# Designing a minibinder against an archaeal NADH:ubiquinone oxidoreductase subunit

The target is the NADH:ubiquinone oxidoreductase 30kDa subunit domain-containing protein from a Thermoproteota archaeon.

Target sequence: MVREMSGETLESMIPWAEEVREERTGVIEVRVPREKLRDTVLAVKRAYGMIQASMITGTDFGDRFELAYFIWLHSPKVYVVLKTSCPRDSPEVDTLVDMIPGVHIYENEVYDLLGVNFRGNDRLVSPFLKPETMRPDEYPLRKDWRRGDAK

Starting minibinder: GDAELARRAAEVIRELGLGEPEPEEIDILRPREPGRRVKAIYRDADDDQRVFIFERVGDRLELLNAFVQR

Co-folded model of the target and the binder:
Amino acid sequence: MVREMSGETLESMIPWAEEVREERTGVIEVRVPREKLRDTVLAVKRAYGMIQASMITGTDFGDRFELAYFIWLHSPKVYVVLKTSCPRDSPEVDTLVDMIPGVHIYENEVYDLLGVNFRGNDRLVSPFLKPETMRPDEYPLRKDWRRGDAK
Amino acid sequence: GDAELARRAAEVIRELGLGEPEPEEIDILRPREPGRRVKAIYRDADDDQRVFIFERVGDRLELLNAFVQR
């Protein structure tokens, strides 16, 4: 029911999307260039009103980090998994802290654990989730991280 | 503390059939405040990083998400 209508609706409002795909009923994956991340969130907010981030995950693909923003759309009761990438050797994206309630904590998690900078968020701190015994430049969610010896 | 969380994480991961890490192989990533999400990571036998996101519910860990970084 919600699957086709929500996916087609998202494609039409996000023409810059590189991919829009329903992962399962009520969960739609959207991939955008990082330069369009804020435009995507703005379009979704204008169309659906109240939205909420429940999680950001970051994955290390070796040459890039992929960020997945799990965004709940209250009115249609749909999750949008908004994906974007940044280069691993210059890892930054624009902050969403001004647009999405509660996203700061998840941006801080990714900053702390992967070393991604969120431009415009001047309240990122480290250590945040990583133990105090880890060095400031130690990123435990990077795929090449090893406890105690590899940097 | 983190040692107890690592033991509980290992138990849940094994119970769900998602791996058999020893608690000592698990690194716990969490805020200091109780009641928040707990991430557990370990390196498996294939040298892939396994990542688990738990929610603390009383004395238990409930799995919210899991993924692998190959």

All structures and binding effects described here come from computational predictions, not laboratory measurements.

1. Swapping the binder's isoleucine 28 to glutamine and leucine 29 to tyrosine gives a large predicted loss against the parent, meaning the best design so far. In the parent's first strand, Leu29 rests against target Leu113, Lys130 and Pro140, while Ile28 only grazes Pro131. Tyrosine's hydroxyl may suit this greasy patch poorly, but the mutant cannot be placed reliably on the target, so its contacts are unknown. Swaps carry forward only after a predicted gain.

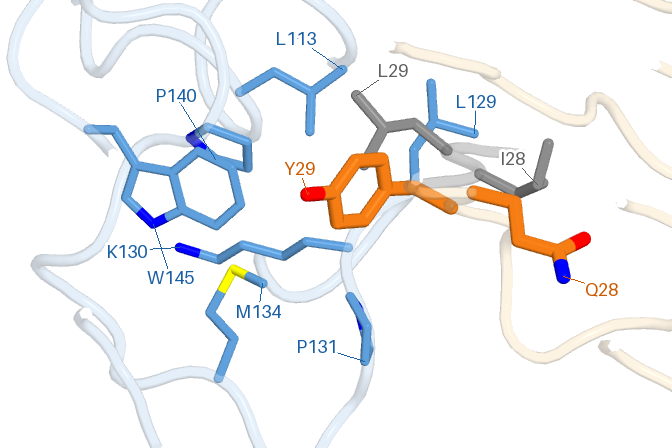
Leucine 29 to tyrosine and isoleucine 28 to glutamine near target Leu113, Pro131 and Pro140, with old side chains gray, new ones orange and target residues blue. These views use one predicted model apiece and draw its polar contacts as dashes; only those that persist from model to model count as bonds in the text.

2. With glutamate 25 to phenylalanine and glutamine 49 to glutamate, the modelled interaction gets much weaker. The parent's Glu25, in a loop, hydrogen bonds through its backbone to target Arg147, and Gln49, in the third strand, bonds to the backbone of target Pro140. Glutamate cannot donate that bond as glutamine does, which may matter, though no dependable bound structure emerges.

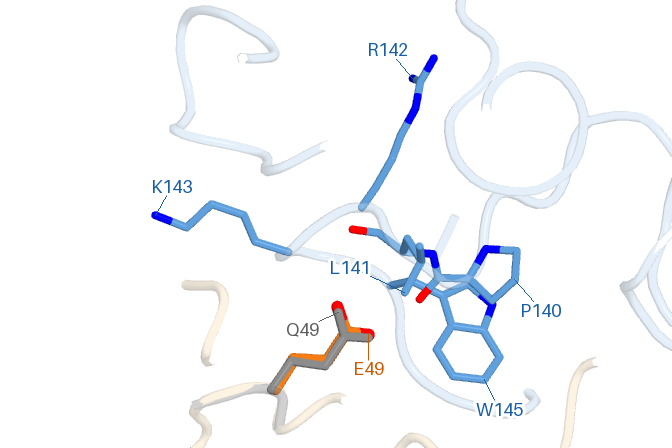
Glutamine 49 to glutamate, overlaid on the parent's pose, near target Pro140 and Leu141.

3. Changing arginine 30 to tryptophan, arginine 36 to leucine and arginine 43 to glutamine makes the mutant far less likely to bind, by the model. The parent's Arg30 pairs backbone to backbone with target Leu129, Arg36 has no lasting contact, and Arg43 reaches from the second strand to the target backbone at Lys143 and Trp145. A shorter glutamine might miss those hydrogen bonds, but the mutant's placement is uncertain.

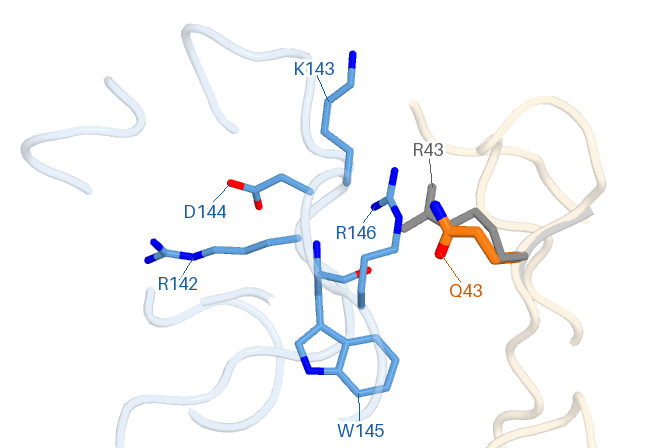
Arginine 43 to glutamine, overlaid on the parent's pose, beside target Lys143, Trp145 and Arg146.

4. The mutant with leucine 29 to phenylalanine and glutamine 69 to leucine is predicted to bind worse. Phenylalanine keeps position 29 hydrophobic, while leucine cannot make the hydrogen bonds that Gln69, in the fourth strand, forms with the target backbone at Asp60 and Leu141. With no trustworthy complex and both swaps made together, the cause stays open.

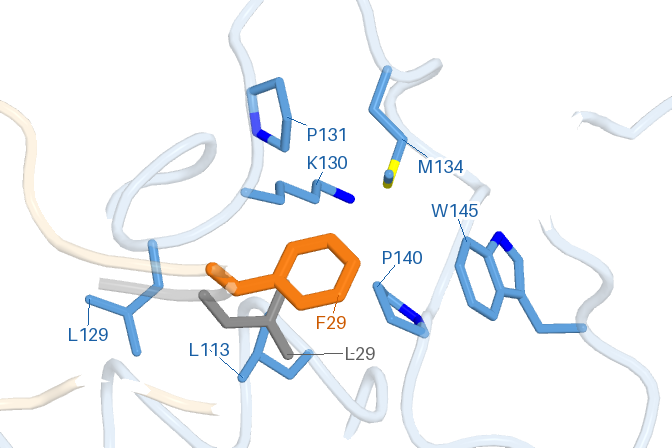
Leucine 29 to phenylalanine among target Leu113, Lys130, Met134 and Pro140.

5. Glutamate 24 to arginine, glutamate 25 to arginine and glutamine 49 to asparagine together bring a large predicted loss. Both parent glutamates hydrogen bond through their backbones to target Arg147, so positive charges here could be repelled. Asparagine may also be too short to reach target Pro140. Both ideas are inferences, as the mutant finds no clear binding position.

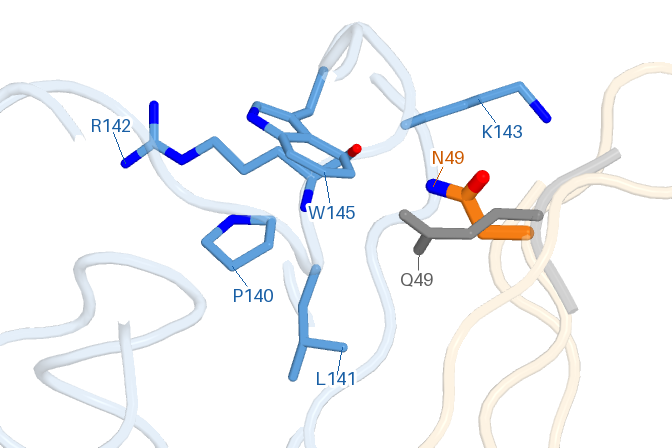
Glutamine 49 to asparagine near target Pro140, Leu141 and Arg142.

6. After aspartate 27 to histidine and arginine 37 to asparagine, the modelled interaction is far weaker. The parent's Asp27 lies against target Trp145 and forms a salt bridge with Arg147, while its Arg37 bonds to the backbone of target Ser54. The new contacts are unresolved, but histidine lacks the negative charge for that bridge, a plausible cost.

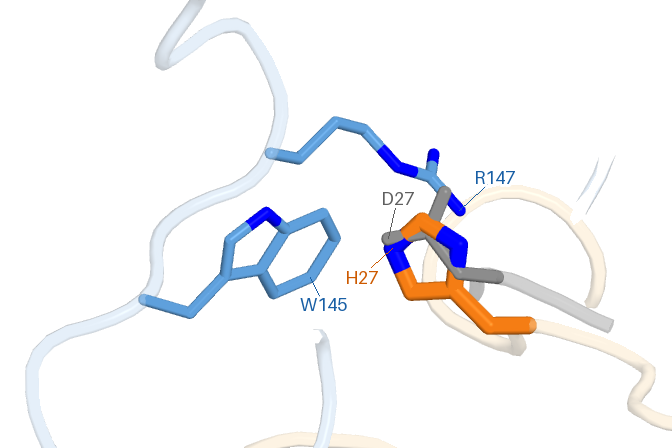
Aspartate 27 to histidine beside target Trp145 and Arg147.

7. This mutant takes glutamate 25 to glutamine, arginine 30 to serine and phenylalanine 67 to tyrosine, and is predicted to bind worse. Binder positions 25 and 30 bond to the target through backbone atoms, which the new residues retain, and Phe67 only brushes target Gly58 and Thr59. These contacts don't explain the loss, and the new arrangement is uncertain.

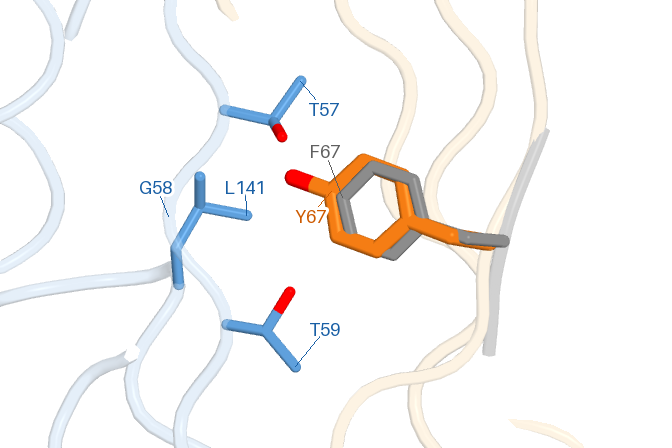
Phenylalanine 67 to tyrosine, overlaid on the parent's pose, near target Gly58 and Thr59.

8. Swapping glutamate 24 to aspartate, glutamate 25 to leucine and isoleucine 26 to valine leaves the design less likely to bind, by the model. This binder loop meets target Arg147 mainly through its backbone. The swaps remove a negative charge and could alter the loop's shape, though there is no reliable complex to confirm an effect of either.

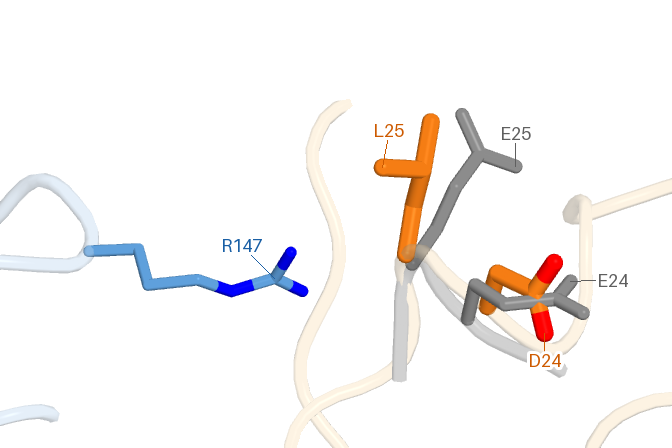
Glutamate 25 to leucine and glutamate 24 to aspartate next to target Arg147.

9. Isoleucine 28 to alanine with glutamine 49 to methionine produces a large predicted loss. The parent's Ile28 hardly meets the target, whereas Gln49 makes a hydrogen bond to the backbone of target Pro140 that methionine cannot donate. That points tentatively to position 49, although alanine could also destabilize the first strand. The mutant's docking is unresolved.

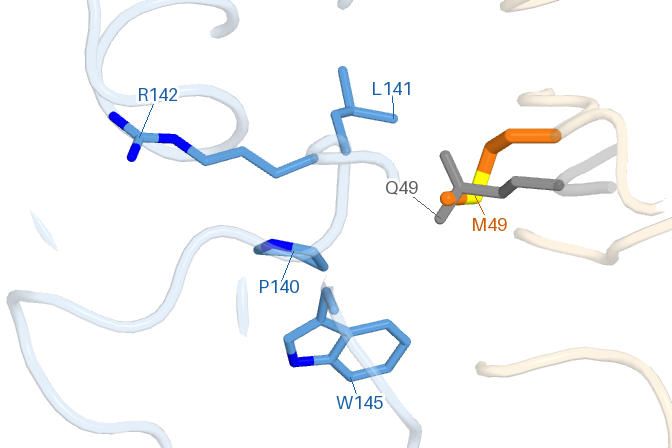
Glutamine 49 to methionine near target Pro140, Leu141 and Trp145.

10. With glutamate 25 to aspartate and isoleucine 41 to valine, the mutant is predicted to bind much worse. Each side chain loses just one carbon. Ile41, in the second strand, sits against target Pro140 and Trp145, so valine may leave a gap. No convincing complex forms, however, and the old contacts hardly account for so large a drop.

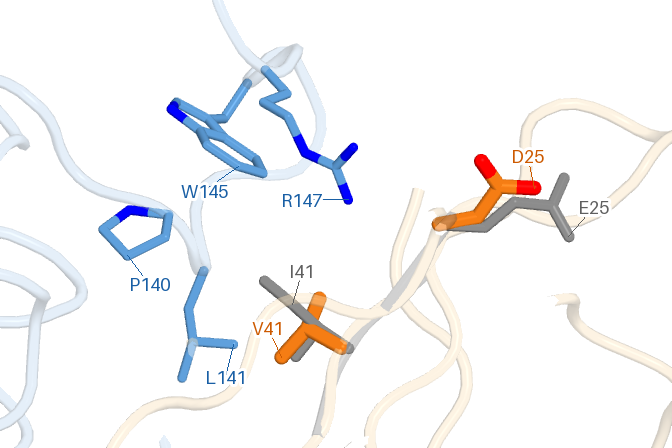
Isoleucine 41 to valine and glutamate 25 to aspartate, overlaid on the parent's pose, with target Pro140, Trp145 and Arg147.

11. Pairing leucine 29 to phenylalanine with glutamine 49 to valine weakens the modelled interaction. The mutant's contacts cannot be trusted, but valine has no amide to bond with the backbone of target Pro140. Like the earlier losses involving position 49, this suggests that both glutamine's length and its amide matter, although no mutant tests that alone.

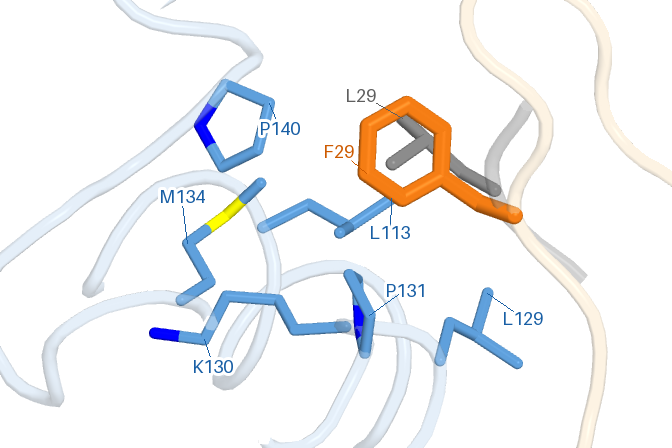
Leucine 29 to phenylalanine facing target Leu113, Pro131 and Pro140.

12. Combining leucine 29 to phenylalanine, phenylalanine 67 to glutamine and glutamine 69 to asparagine strengthens the modelled interaction. Phe29 keeps target Leu113 and Pro140 and trades Lys130 for Leu129, Pro131 and Met134. Gln67 hydrogen bonds to target Thr59 and the Gly58 backbone, perhaps offsetting the bonds that Asn69 gives up. Elsewhere, binder Asn65 gains target Met55 and binder Ile41 loses Trp145. Phe29 also appears in two losing mutants, so the credit belongs to the combination, which becomes the parent.

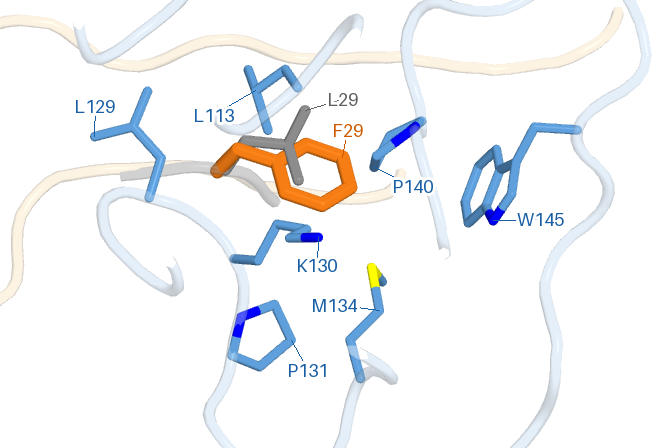
Leucine 29 to phenylalanine among target Leu113, Leu129, Pro131, Met134 and Pro140.

13. Arginine 30 to glutamate, arginine 32 to glutamine and arginine 43 to tyrosine make binding far less likely, by the model. In this parent Arg30 only skims the target, but Arg32 bonds to the target backbone at Lys130, and Arg43 at Lys143 and Trp145. Losing these long hydrogen bond donors may be the cost, though the mutant has no well-defined placement.

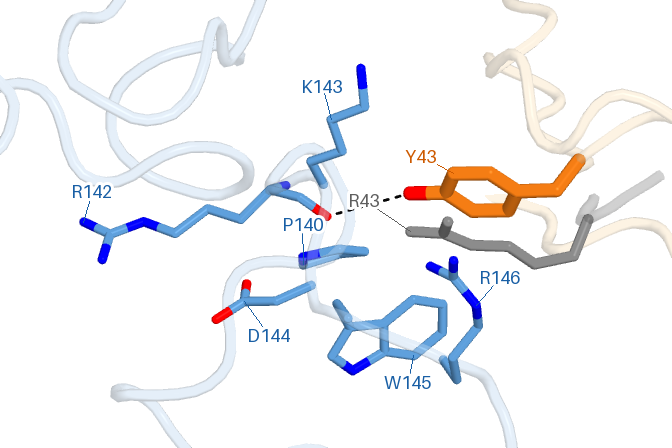
Arginine 43 to tyrosine beside target Lys143, Trp145 and Arg146.

14. Changing arginine 37 to phenylalanine, glutamine 49 to arginine and valine 51 to alanine gives a large predicted loss. The parent's Gln49 and Val51 both lean on target Leu141, where arginine may be too bulky and alanine too small. Phenylalanine also cannot replace the hydrogen bond from Arg37 to target Ser54. The predicted complex is too uncertain to separate these possibilities.

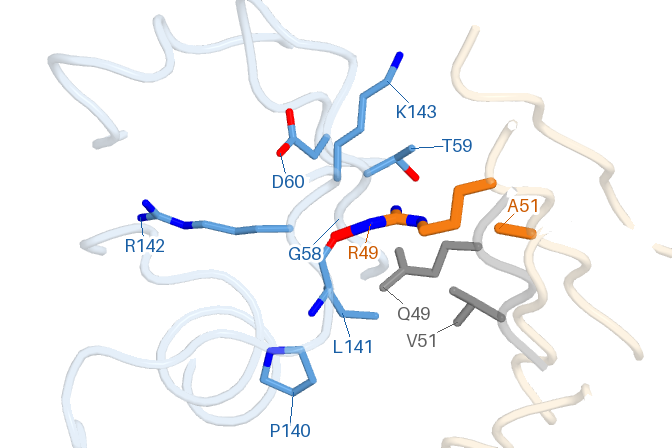
Glutamine 49 to arginine and valine 51 to alanine near target Thr59, Pro140 and Leu141.

15. The mutant with isoleucine 53 to tyrosine and asparagine 65 to tyrosine is predicted to bind better. Where Ile53 made only glancing contact, Tyr53 settles on target Thr57, and Tyr65 extends from target Met55 to Thr57 and Phe70. The rings, on the third and fourth strands, probably cover surface that smaller residues left open. Binder Arg37 also gains packing and a hydrogen bond with target Tyr106, and Gln49 bonds to the backbone of target Arg142. Both swaps carry forward.

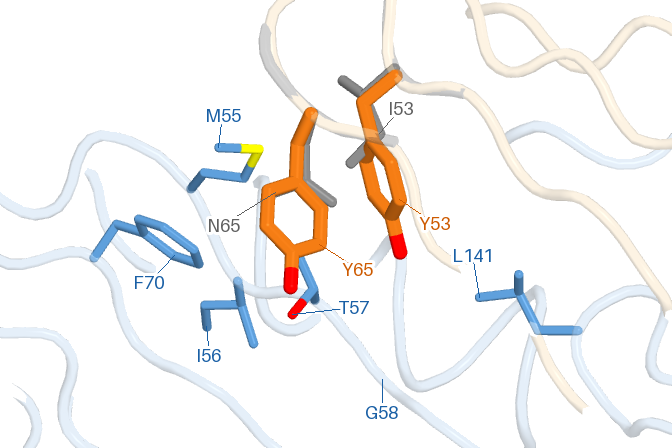
Asparagine 65 to tyrosine and isoleucine 53 to tyrosine with target Met55, Thr57 and Phe70.

16. Proline 31 to alanine with lysine 39 to valine yields a predicted gain. Ala31 loses most of proline's contact with target Leu129. Val39 still touches target Leu113 but gives up the salt bridge to Glu109, which binder Arg37 takes over while dropping its hydrogen bonds to target Ser54 and Tyr106. Valine may suit the strand and its hydrophobic neighbor, though neither swap is tested alone. This mutant becomes the parent.

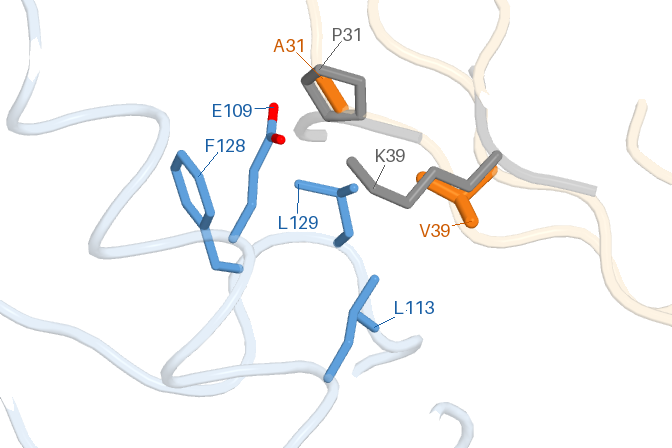
Lysine 39 to valine and proline 31 to alanine near target Glu109, Leu113 and Leu129.

17. With glutamate 25 to lysine, arginine 43 to proline and tyrosine 53 to asparagine, the modelled interaction gets weaker. Lys25 loses the backbone bond to target Arg147, Pro43 keeps none of arginine's contacts, and Asn53 holds target Met55 but not Thr57. These losses apparently outweigh a new contact between binder Asn69 and target Lys143.

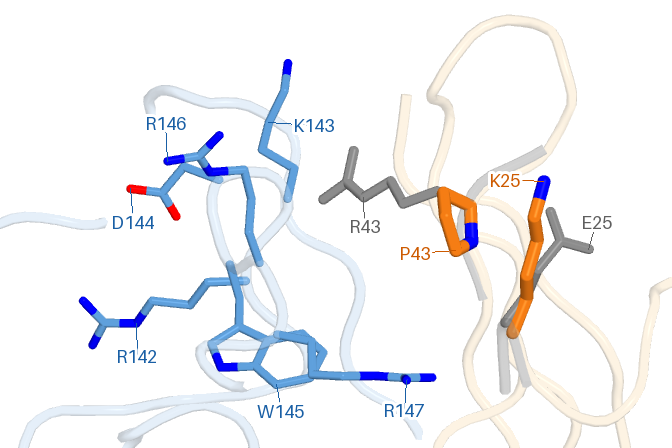
Arginine 43 to proline and glutamate 25 to lysine along target Arg142 through Arg147.

18. Swapping arginine 43 to glutamate, tyrosine 53 to histidine and asparagine 69 to methionine makes binding less likely, by the model. His53 retains target Met55 and Thr57, and Met69 rests on target Thr59 and Leu141. Glu43 turns a like-charge encounter with target Arg146 into a salt bridge, but binder Asp47 loses its own bridge there. Hydrogen bonds to the target backbone at Arg142, Lys143 and Trp145 also vanish, and may be worth more than the charge match.

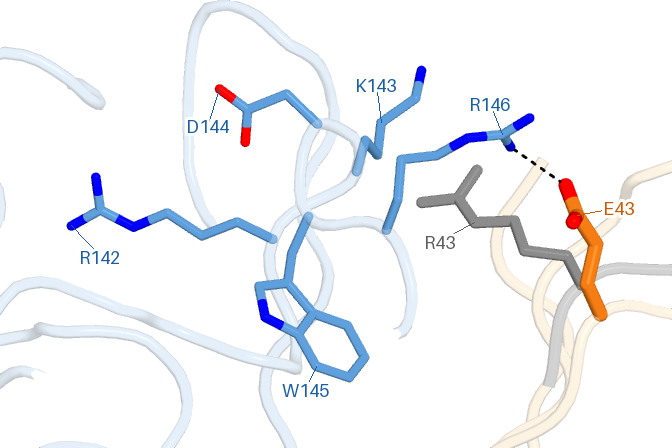
Arginine 43 to glutamate beside target Lys143, Trp145 and Arg146.

19. The mutant carrying aspartate 27 to arginine and phenylalanine 29 to lysine is predicted to bind far worse. Arg27 still lies against target Trp145 and Arg147, but the salt bridge is gone. Lys29 keeps much of the ring's footprint while losing target Lys130 and Trp145. Positive charge likely fits poorly both beside an arginine and in a hydrophobic patch.

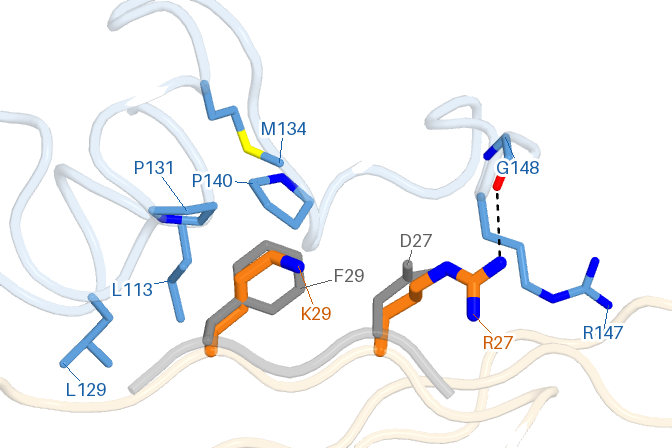
Phenylalanine 29 to lysine and aspartate 27 to arginine with target Leu113, Met134, Pro140 and Arg147.

The best design overall is mutant 16, which is predicted to bind far better than the start. Its new residues are Phe29, Ala31, Val39, Tyr53, Tyr65, Gln67 and Asn69.

Final sequence: GDAELARRAAEVIRELGLGEPEPEEIDIFRAREPGRRVVAIYRDADDDQRVFYFERVGDRLELLYAQVNR

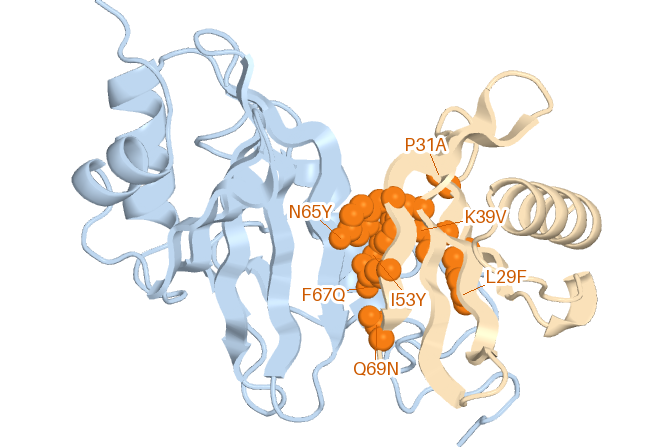
The whole final complex, with the target pale blue, the binder pale orange and side chains that differ from the start as orange spheres.

The predictions favor a binder that covers two patches on this target. One takes a large hydrophobic residue, Phe29, against target Leu113, Leu129, Pro131, Met134, Pro140 and Trp145, with binder Val39, Ile41 and Val51 adding nonpolar contact nearby. The other, target Met55, Thr57 and Phe70, takes aromatic rings at binder positions 53 and 65.

Around these patches, the predictions favor polar side chains long enough to reach the target's backbone: arginines at 32 and 43, and glutamines at 49 and 67. They also favor binder Asp27 and an acidic loop facing target Arg147, Asp47 facing target Arg146, and Arg37 facing target Glu109. They disfavor positive charge at binder positions 24, 25, 27 and 29, smaller residues at 41 and 51, and replacing Arg43 or Gln49. Since every mutant combines swaps, each of these preferences is an inference from groups of changes.